Target, a DUF3224 domain-containing protein from a Verrucomicrobiota bacterium: MCMKTNYWFNRNRLLAPLRRSFCTFAIAGVSLSLPNAQAGKAEPASGGFNPCFHYAGLPRQAGENLIIRFNVTVTTTGTFTGSAIGTELDIVHLDGSITLHGTAFFTGSVGGRSGTLLLTYTGKGSAVTGHENLHFVGRQGTDGLAGLHTEGTIEGDLVPAVGECDVSGAGTYNGHILLTP

Starting design, a 93-residue minibinder: MDFSNLQSPAAFQFLILILIFLVDALEPTAKRMERGEASGSAVTDSKLKFLKEMVEALQDFMDENPDKDFSDETKELLRRSKRLYRRIKKAKA

The two are predicted to dock like this:
């Protein structure tokens, strides 16, 4: 099965220049990070995000799934103001649904506090519409973000590629940040 | 200004990728259905609908960009995917 898929993509002249490979380990659906009301005060978080995707190696078919890996850089505005760099794995199913997960390392400010934060996310989408819904969590903050936890959702769409991106997106996020005293 | 670049090498590549995936995944099953070796439900209605929508997206993109010089491989993919759609639809009837 994988050999057949690799033959198709390796022989497709339109996709051959995208030969980079990254292993992305999925930590999907980790729901450990609900706010602890005794630990601190939750604040709302919202804003915009603009991801830039580059293919990380050749897409491949595995049975009824198409597996696509990306390197991603995100620019954020609003409560999260800064950028993130990470990786994402997308699985396109034969009915057009997409499931995905990723990890990104955020640098910037969150609610006026500066530092870094590890973000992980999962989501669903449609290869037909290009619309995606994601759930993210954030932890392991540094500097002004030390002890900060976050969770939220992202609504986004694929848009025409901007600049050097292989795929571009635009969307909004909504969620909460929890600051420990 | 080059509108063909702004309209999309990456979105086009994604569409081509999806169609290659659909053709590769569905053609063997379509052949079995035509030979009476698989039921009409071997390709679900949702899978057939996805193939149709991707075929239409490629056709629409090519119609919207008549000045673009699409490769022979792209044109053959469109023809093959259209033919696959019709084969599956007929075999499901």
């Amino acid at each position: 099965m994988c050999m057949k898929t690799n033959y198709w993509f390796n022989r497709n002249r339109l996709l051959a220049p995208l030969r980079r490979s990254f292993c992305t380990f999925a930590i999907a659906g980790v729901s450990l990070s609900l706010p602890n009301a005794q630990a601190g005060k939750a604040e709302p978080a919202s804003g915009g995000f603009n991801p830039c995707f580059h293919y990380a190696g050749l897409p491949r078919q595995a049975g009824e799934n198409l597996i696509i890996r990306f390197n991603v850089t995100v620019t954020t505005t609003g409560t999260f103001t800064g950028s993130a760099i990470g990786t994402e794995l997308d699985i396109v199913h034969l009915d057009g649904s997409i499931t995905l997960h990723g990890t990104a390392f955020f640098t910037g400010s969150v609610g006026g506090r500066s530092g870094t934060l590890l973000l992980t996310y999962t989501g669903k989408g449609s290869a037909v519409t290009g619309h995606e819904n994601l759930h993210f969590v954030g932890r392991q903050g540094t500097d002004g973000l030390a002890g900060l936890h976050t969770e939220g959702t992202i609504e986004g769409d694929l848009v025409p590629a901007v600049g050097e991106c292989d795929v571009s997106g635009a969307g909004t996020y909504n969620g909460h940040i929890l600051l420990t005293p | 200004m080059d509108f063909s670049n702004l309209q999309s090498p990456a979105a086009f590549q994604f569409l081509i990728l999806i169609l290659i995936f659909l053709v590769d995944a569905l053609e063997p099953t379509a052949k079995r259905m035509e030979r009476g070796e698989a039921s009409g439900s071997a390709v679900t209605d949702s899978k057939l609908k996805f193939l149709k929508e991707m075929v239409e997206a490629l056709q629409d993109f090519m119609d919207e960009n008549p000045d673009k010089d699409f490769s022979d491989e792209t044109k053959e993919l469109l023809r093959r995917s259209k033919r696959l759609y019709r084969r599956i639809k007929k075999a499901k009837a």

In the starting complex, binder helix 1 lies across several target strands, with F14 against target I68, I18 against V92, and F21 among Q61, E64, N65, L66, H93 and L94. Binder I16, L17, I20 and D24 meet the target's N-terminal segment, as does E73 from helix 3. From helix 2, K47 forms a salt bridge with target E64, and F50 rests on target loop residues L94, D95, G96, A127 and V128.

All structures and effects on binding are computed estimates, untested by experiment. Each trial adds mutations to the best design so far, called the reference.

In trial 1, F14A+S46A is predicted to be severely damaging. In the reference, binder F14 contacts target I68 and S46 grazes D95, whereas the variant has no reliable placement. Loss of the large aromatic ring may matter in this background, but the two mutations are not separated.

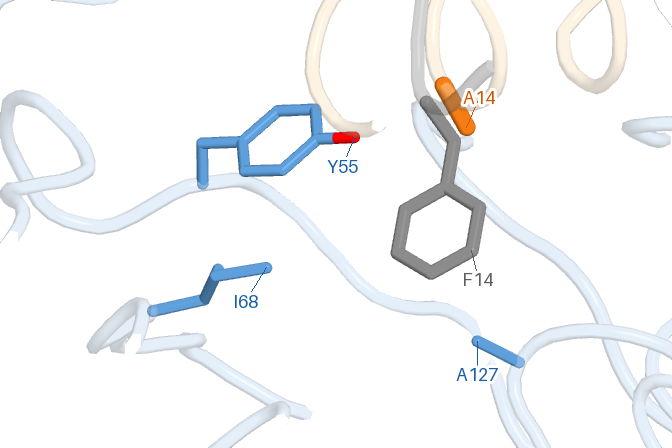
F14A, with the variant overlaid on the reference pose, showing the old side chain in gray, the new one in orange, and target Y55, I68 and A127 in blue. Only one of the repeated predictions is pictured each time, with dashes for its possible hydrogen bonds; only those that persist from model to model count as bonds in the text.

Trial 2, S8R+F14A+S46A, leaves predicted binding essentially unchanged, and the starting design remains the reference. The binder shifts: A14 brushes target Y55 and F50 gains V92, while L17 loses L66, I20 leaves W8 and D24 loses its hydrogen bond to W8. Only S8R distinguishes this variant from trial 1, so it accounts for the recovery. The contacts do not explain how, since R8 has no steady partner.

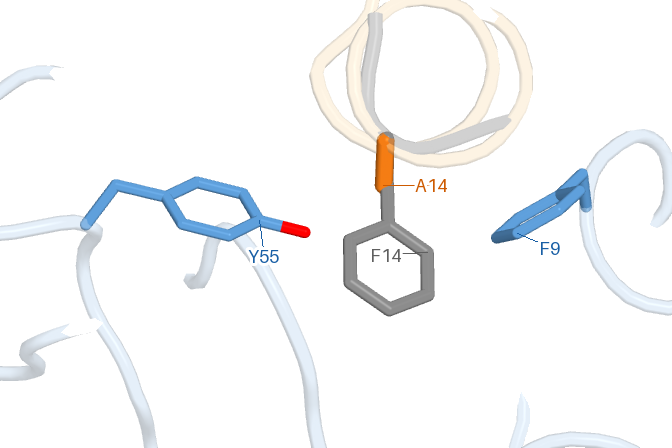
F14A near target F9 and Y55, with the reference binder overlaid on the new pose.

With D24F+E73Q in trial 3, predicted affinity falls. Binder D24 hydrogen-bonds to target W8 in the reference, and E73 pairs with target R13. Phenylalanine cannot make that hydrogen bond and glutamine lacks the charge, so either loss could contribute, although the variant's pose is uncertain.

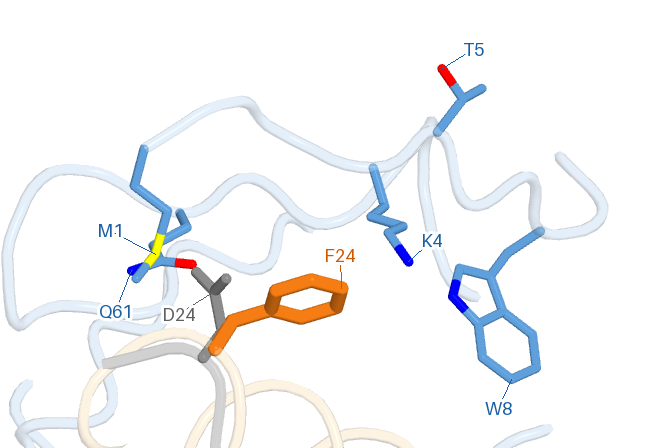
D24F with target M1, K4, T5, W8 and Q61.

The K47F+F50I variant of trial 4 is a poorer predicted binder. It gives up the charge that pairs binder K47 with target E64 and replaces the broad F50 ring with a smaller, branched side chain. Isoleucine may cover the target loops around L94 and V128 less well, but no dependable structure confirms this.

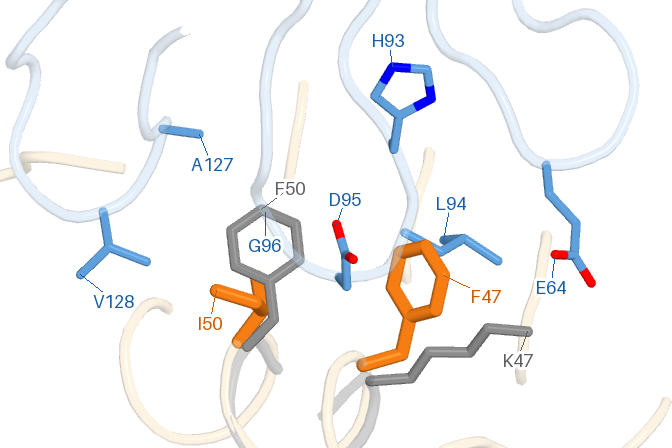
K47F+F50I overlaid on the reference pose, with target E64, H93 to G96, A127 and V128.

In trial 5, L22Y+E73R+R80K greatly reduces predicted binding. In the reference, binder L22 only skims target L94 and R80 has no steady contact. E73R would put a positive charge opposite target R13, and tyrosine might crowd target L94. Both ideas are inferences, as the variant cannot be placed with confidence.

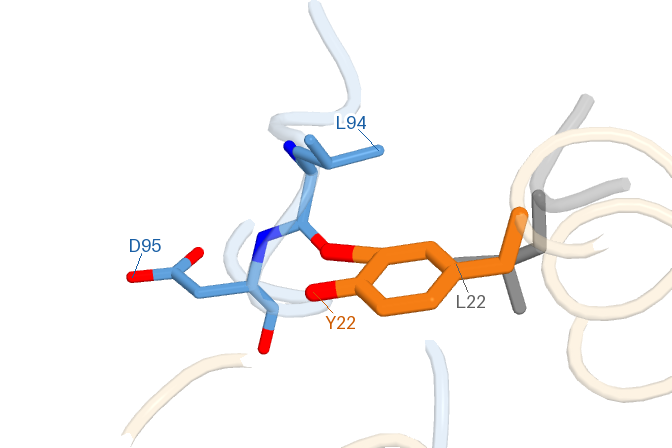
L22Y beside target L94 and D95.

Trial 6 introduces I16L+I18Y+D24I, and the modelled interface deteriorates sharply. The original residues contact target L14, V92 and W8, respectively, and no clear pose emerges for their replacements. I16L is conservative, so a bulky tyrosine against target V92 and the lost hydrogen bond to W8 seem likelier causes.

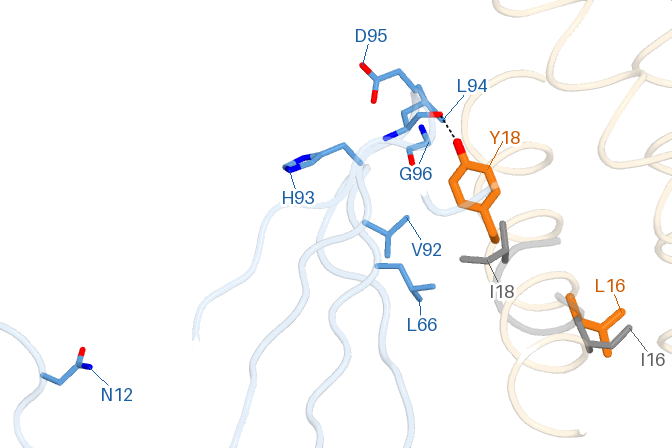
I18Y and I16L with target N12, L66 and V92 to G96.

With S4M+S8R+A25N in trial 7, predicted affinity rises greatly, and the variant becomes the reference. Where binder S8 had no steady contact, R8 lies against target A161 and hydrogen-bonds to the backbone of A161 and G163, a role suited to its long side chain and several donors. Binder N25 keeps alanine's contact with target L94, and M4, like S4, has no steady partner.

The pose also shifts, bringing binder F3 onto target A127, T129 and G130. Binder L17 loses target L66, D24 its hydrogen bond to W8, and K47 its salt bridge with E64. Engagement of the binder's N-terminal loop appears to outweigh these losses, although no single mutation can be credited.

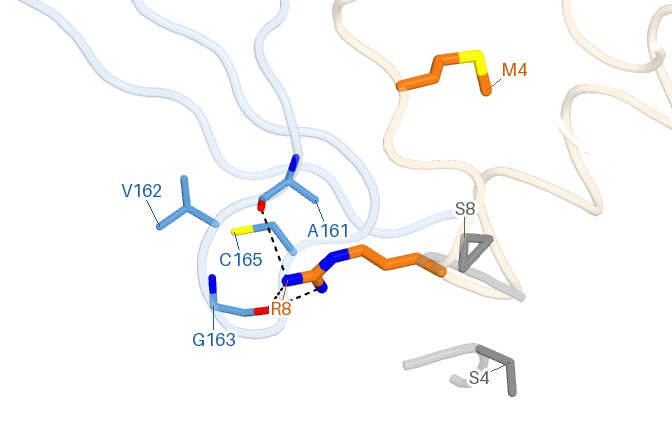
S8R and S4M with target A161, V162, G163 and C165, the earlier binder overlaid on the new pose.

Q13M+S46H, in trial 8, makes a much poorer predicted binder. Binder position 13 loses its slight contact with target L58, and H46 grazes D95 as serine did. The pose moves and restores the salt bridge from binder K47 to target E64. These modest changes do not explain so large a decline.

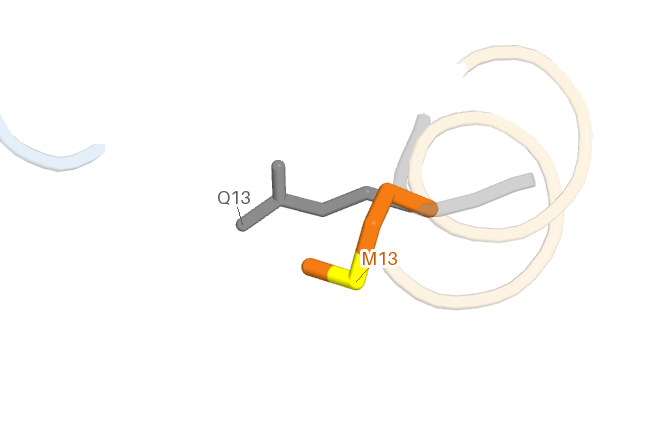
Q13M, with the reference binder overlaid on the new pose and no target residue near enough to draw.

In trial 9, F3S+A10D+K49R lowers predicted affinity steeply. In the reference, binder F3 contacts target A127, T129, G130, L158 and V159, A10 sits against Y55 and D166, and K49 brushes V128. None of the replacements holds a steady contact, and in the shifted pose binder R8 loses its packing on A161 and its bond to G163. Serine probably cannot cover the largely nonpolar patch, and aspartate may be repelled by target D166.

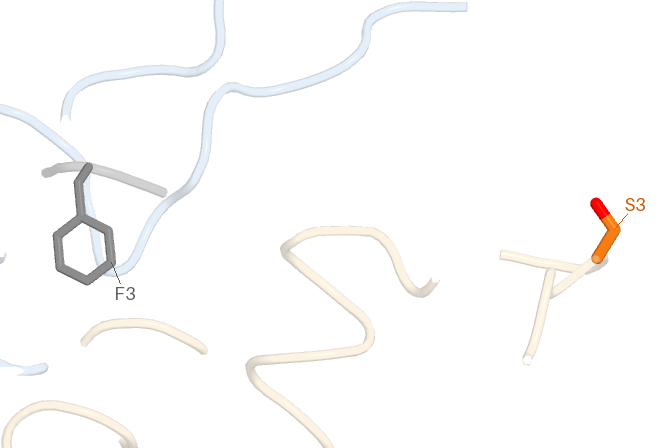
F3S, with the reference binder overlaid on the new pose and no target residue within drawing range.

Trial 10, F21Y+N25Q+S46M, is predicted to be tolerated, with no clear gain, and is not carried forward. Binder Y21 keeps most of phenylalanine's contacts and adds hydrogen bonds to the backbone of target E64 and L94. Q25 retains target L94 and bonds to the G63 backbone, while M46 reaches D95 and V128. As the pose shifts, binder N5 engages target A161, G163 and C165, but F3 leaves A127, T129 and G130. The gains and losses may cancel.

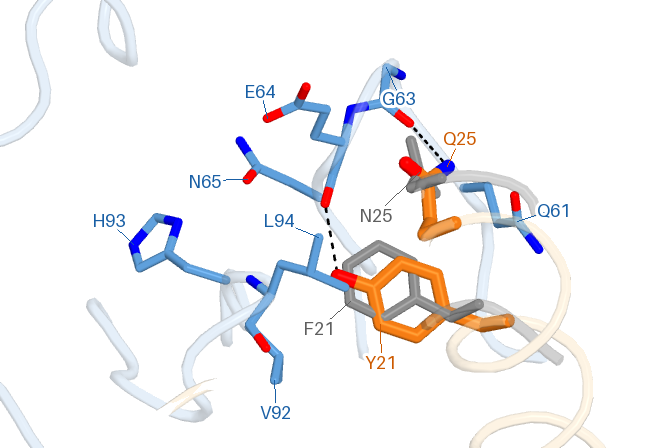
F21Y and N25Q with target Q61, G63 to N65 and V92 to L94.

For K49V+F50N in trial 11, predicted binding is greatly reduced. Binder K49 is marginal to the reference interface, whereas F50 spans target V92, L94, D95, G96, A127 and V128. A small polar amide is probably a poor substitute for that ring, though the variant yields no trustworthy pose.

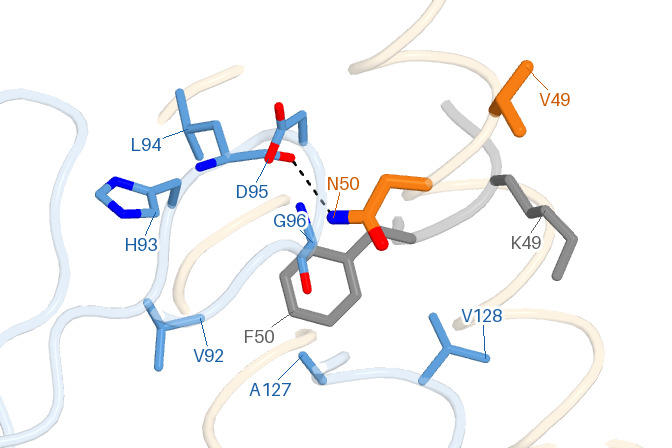
F50N and K49V with target V92 to G96, A127 and V128.

In trial 12, Q13M+K47W+F50M is predicted to be highly damaging, and the variant's placement is unresolved. Tryptophan may be too bulky where binder K47 lies along target L94 and D95, and methionine lacks the flat face of F50. Q13M, also present in trial 8, could contribute as well.

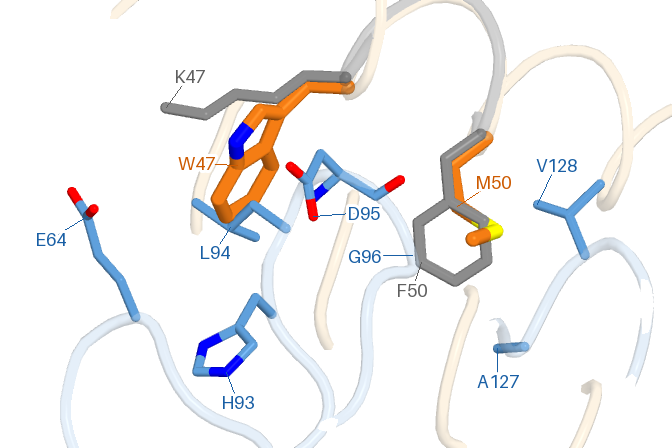
F50M and K47W overlaid on the reference pose, with target E64, H93 to G96, A127 and V128.

Trial 13, F14A+V55I, improves predicted binding and becomes the reference. Binder F14 contacted target Y55 and I68, and A14 now contacts Y55 and P59; position 55 of the binder has no steady contact before or after. Binder N5 gains target A161, a hydrogen bond to the C165 backbone and a backbone-to-backbone bond with D166. Meanwhile F3 loses target A127, and R8 loses its packing on A161 and its bond to G163.

A small side chain may let helix 1 settle against the target once the N-terminal loop is engaged. Such dependence on context would fit trials 1 and 2, where F14A variants bring no gain, but a contribution from V55I cannot be excluded.

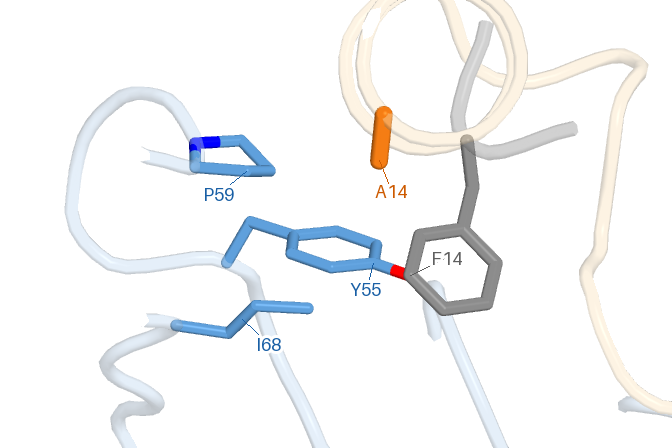
F14A with target Y55, P59 and I68.

With F3I+F21T+K49G in trial 14, the modelled interface deteriorates severely. Binder I3 keeps target L158 and V159 but loses G130. T21 retains only Q61 and L66 from the aromatic ring's surroundings, and G49 gives up V128. The binder shifts, and its N5, L17 and L22 lose target A161, L58 and L94, respectively. All three side chains shrink, so reduced packing is a plausible cause.

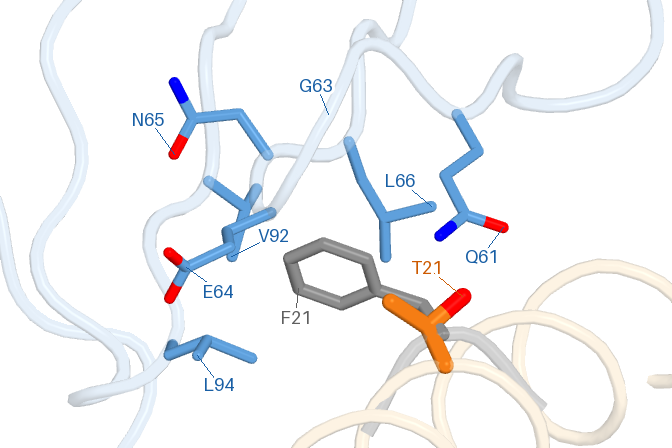
F21T with target Q61, G63 to L66, V92 and L94.

Trial 15 combines F3D+A11E+D24L, and predicted affinity falls sharply. No reliable pose results. Aspartate would place a charge where binder F3 meets nonpolar target L158 and V159, and E11 would lie near target D166. Binder D24 only grazes target Q61 in the reference, so its contacts suggest less of a role.

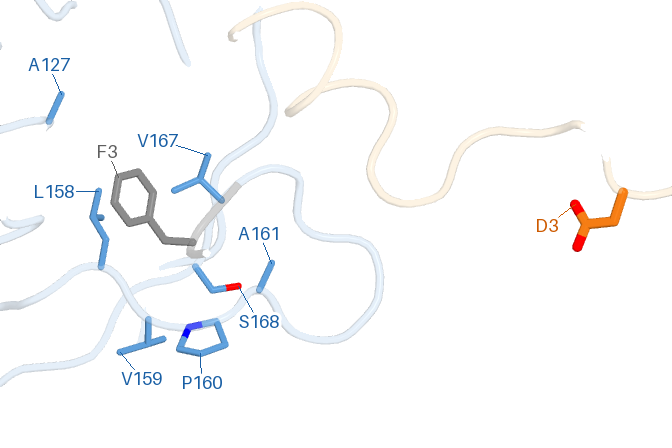
F3D overlaid on the reference pose, with target A127, L158 to A161, V167 and S168.

The A11L+N25R variant of trial 16 is a far poorer predicted binder. L11 loses alanine's light contact with target Y55 and D166, and R25 keeps L94 but loses E64 despite their opposite charges. In the altered pose, binder E53 gains target V128, but F3 loses L158 and N5 loses A161 and its bond to C165. The larger side chains may displace helix 1 and the loop before it.

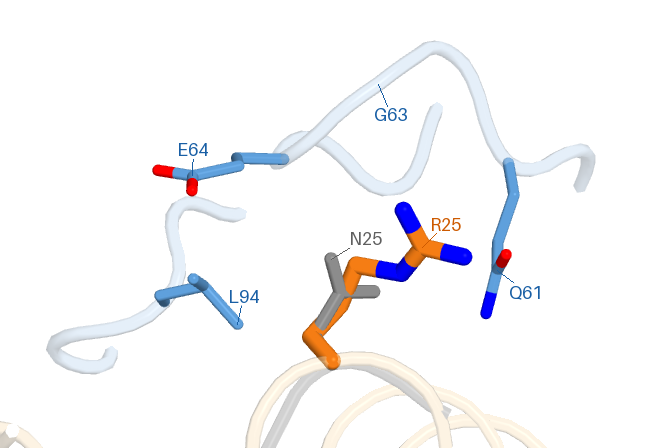
N25R with target Q61, G63, E64 and L94.

In trial 17, A11D+F21T strongly reduces predicted binding, and the complex cannot be modelled with confidence. Aspartate would sit near acidic target D166, and threonine removes the ring that lies between target L66 and L94. Both readings agree with trials 14 and 15, although neither mutation is tested alone.

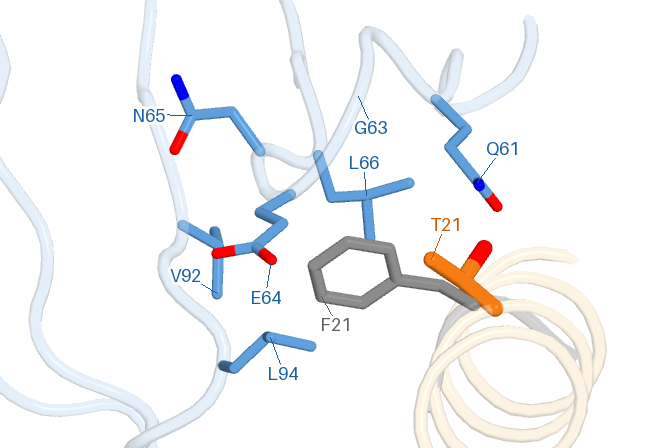
F21T overlaid on the reference pose, with target Q61, G63 to L66, V92 and L94.

The best design is that of trial 13, which carries S4M+S8R+F14A+A25N+V55I. It is a far better predicted binder than the starting design, and its interface is modelled with confidence.

Final design: MDFMNLQRPAAFQALILILIFLVDNLEPTAKRMERGEASGSAVTDSKLKFLKEMIEALQDFMDENPDKDFSDETKELLRRSKRLYRRIKKAKA

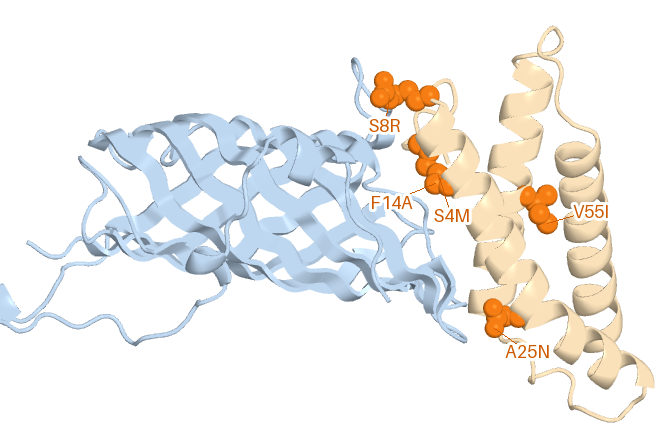
The final complex, with the target in pale blue, the binder in pale orange and side chains that differ from the start as orange spheres.

The predictions favor a binder with three aromatic anchors: F3 on target G130, L158 and V159; F21 between the Q61 to L66 segment and H93 and L94; and F50 across V92, L94 to G96, A127 and V128. Tyrosine appears acceptable at binder position 21. They also favor hydrogen-bonding residues in the binder's N-terminal loop, where N5 bonds to the backbone of target C165 and D166, and R8 bonds to the E164 backbone and forms a salt bridge with D166. With that loop engaged, alanines at binder positions 10, 11 and 14 suit the surface around target Y55. Nonpolar L17, I18 and L22 cover target L58, P59, L66 and L94, while a neutral amide at position 25 and lysine at 47 flank L94.

The predictions disfavor nonaromatic replacements for the anchors, acidic residues at binder positions 3, 10 and 11, leucine at 11, arginine at 25 and aromatic rings at 47. These cautions come from combined mutations, so they are firmest at positions 3, 11, 21 and 50, where several variants point the same way.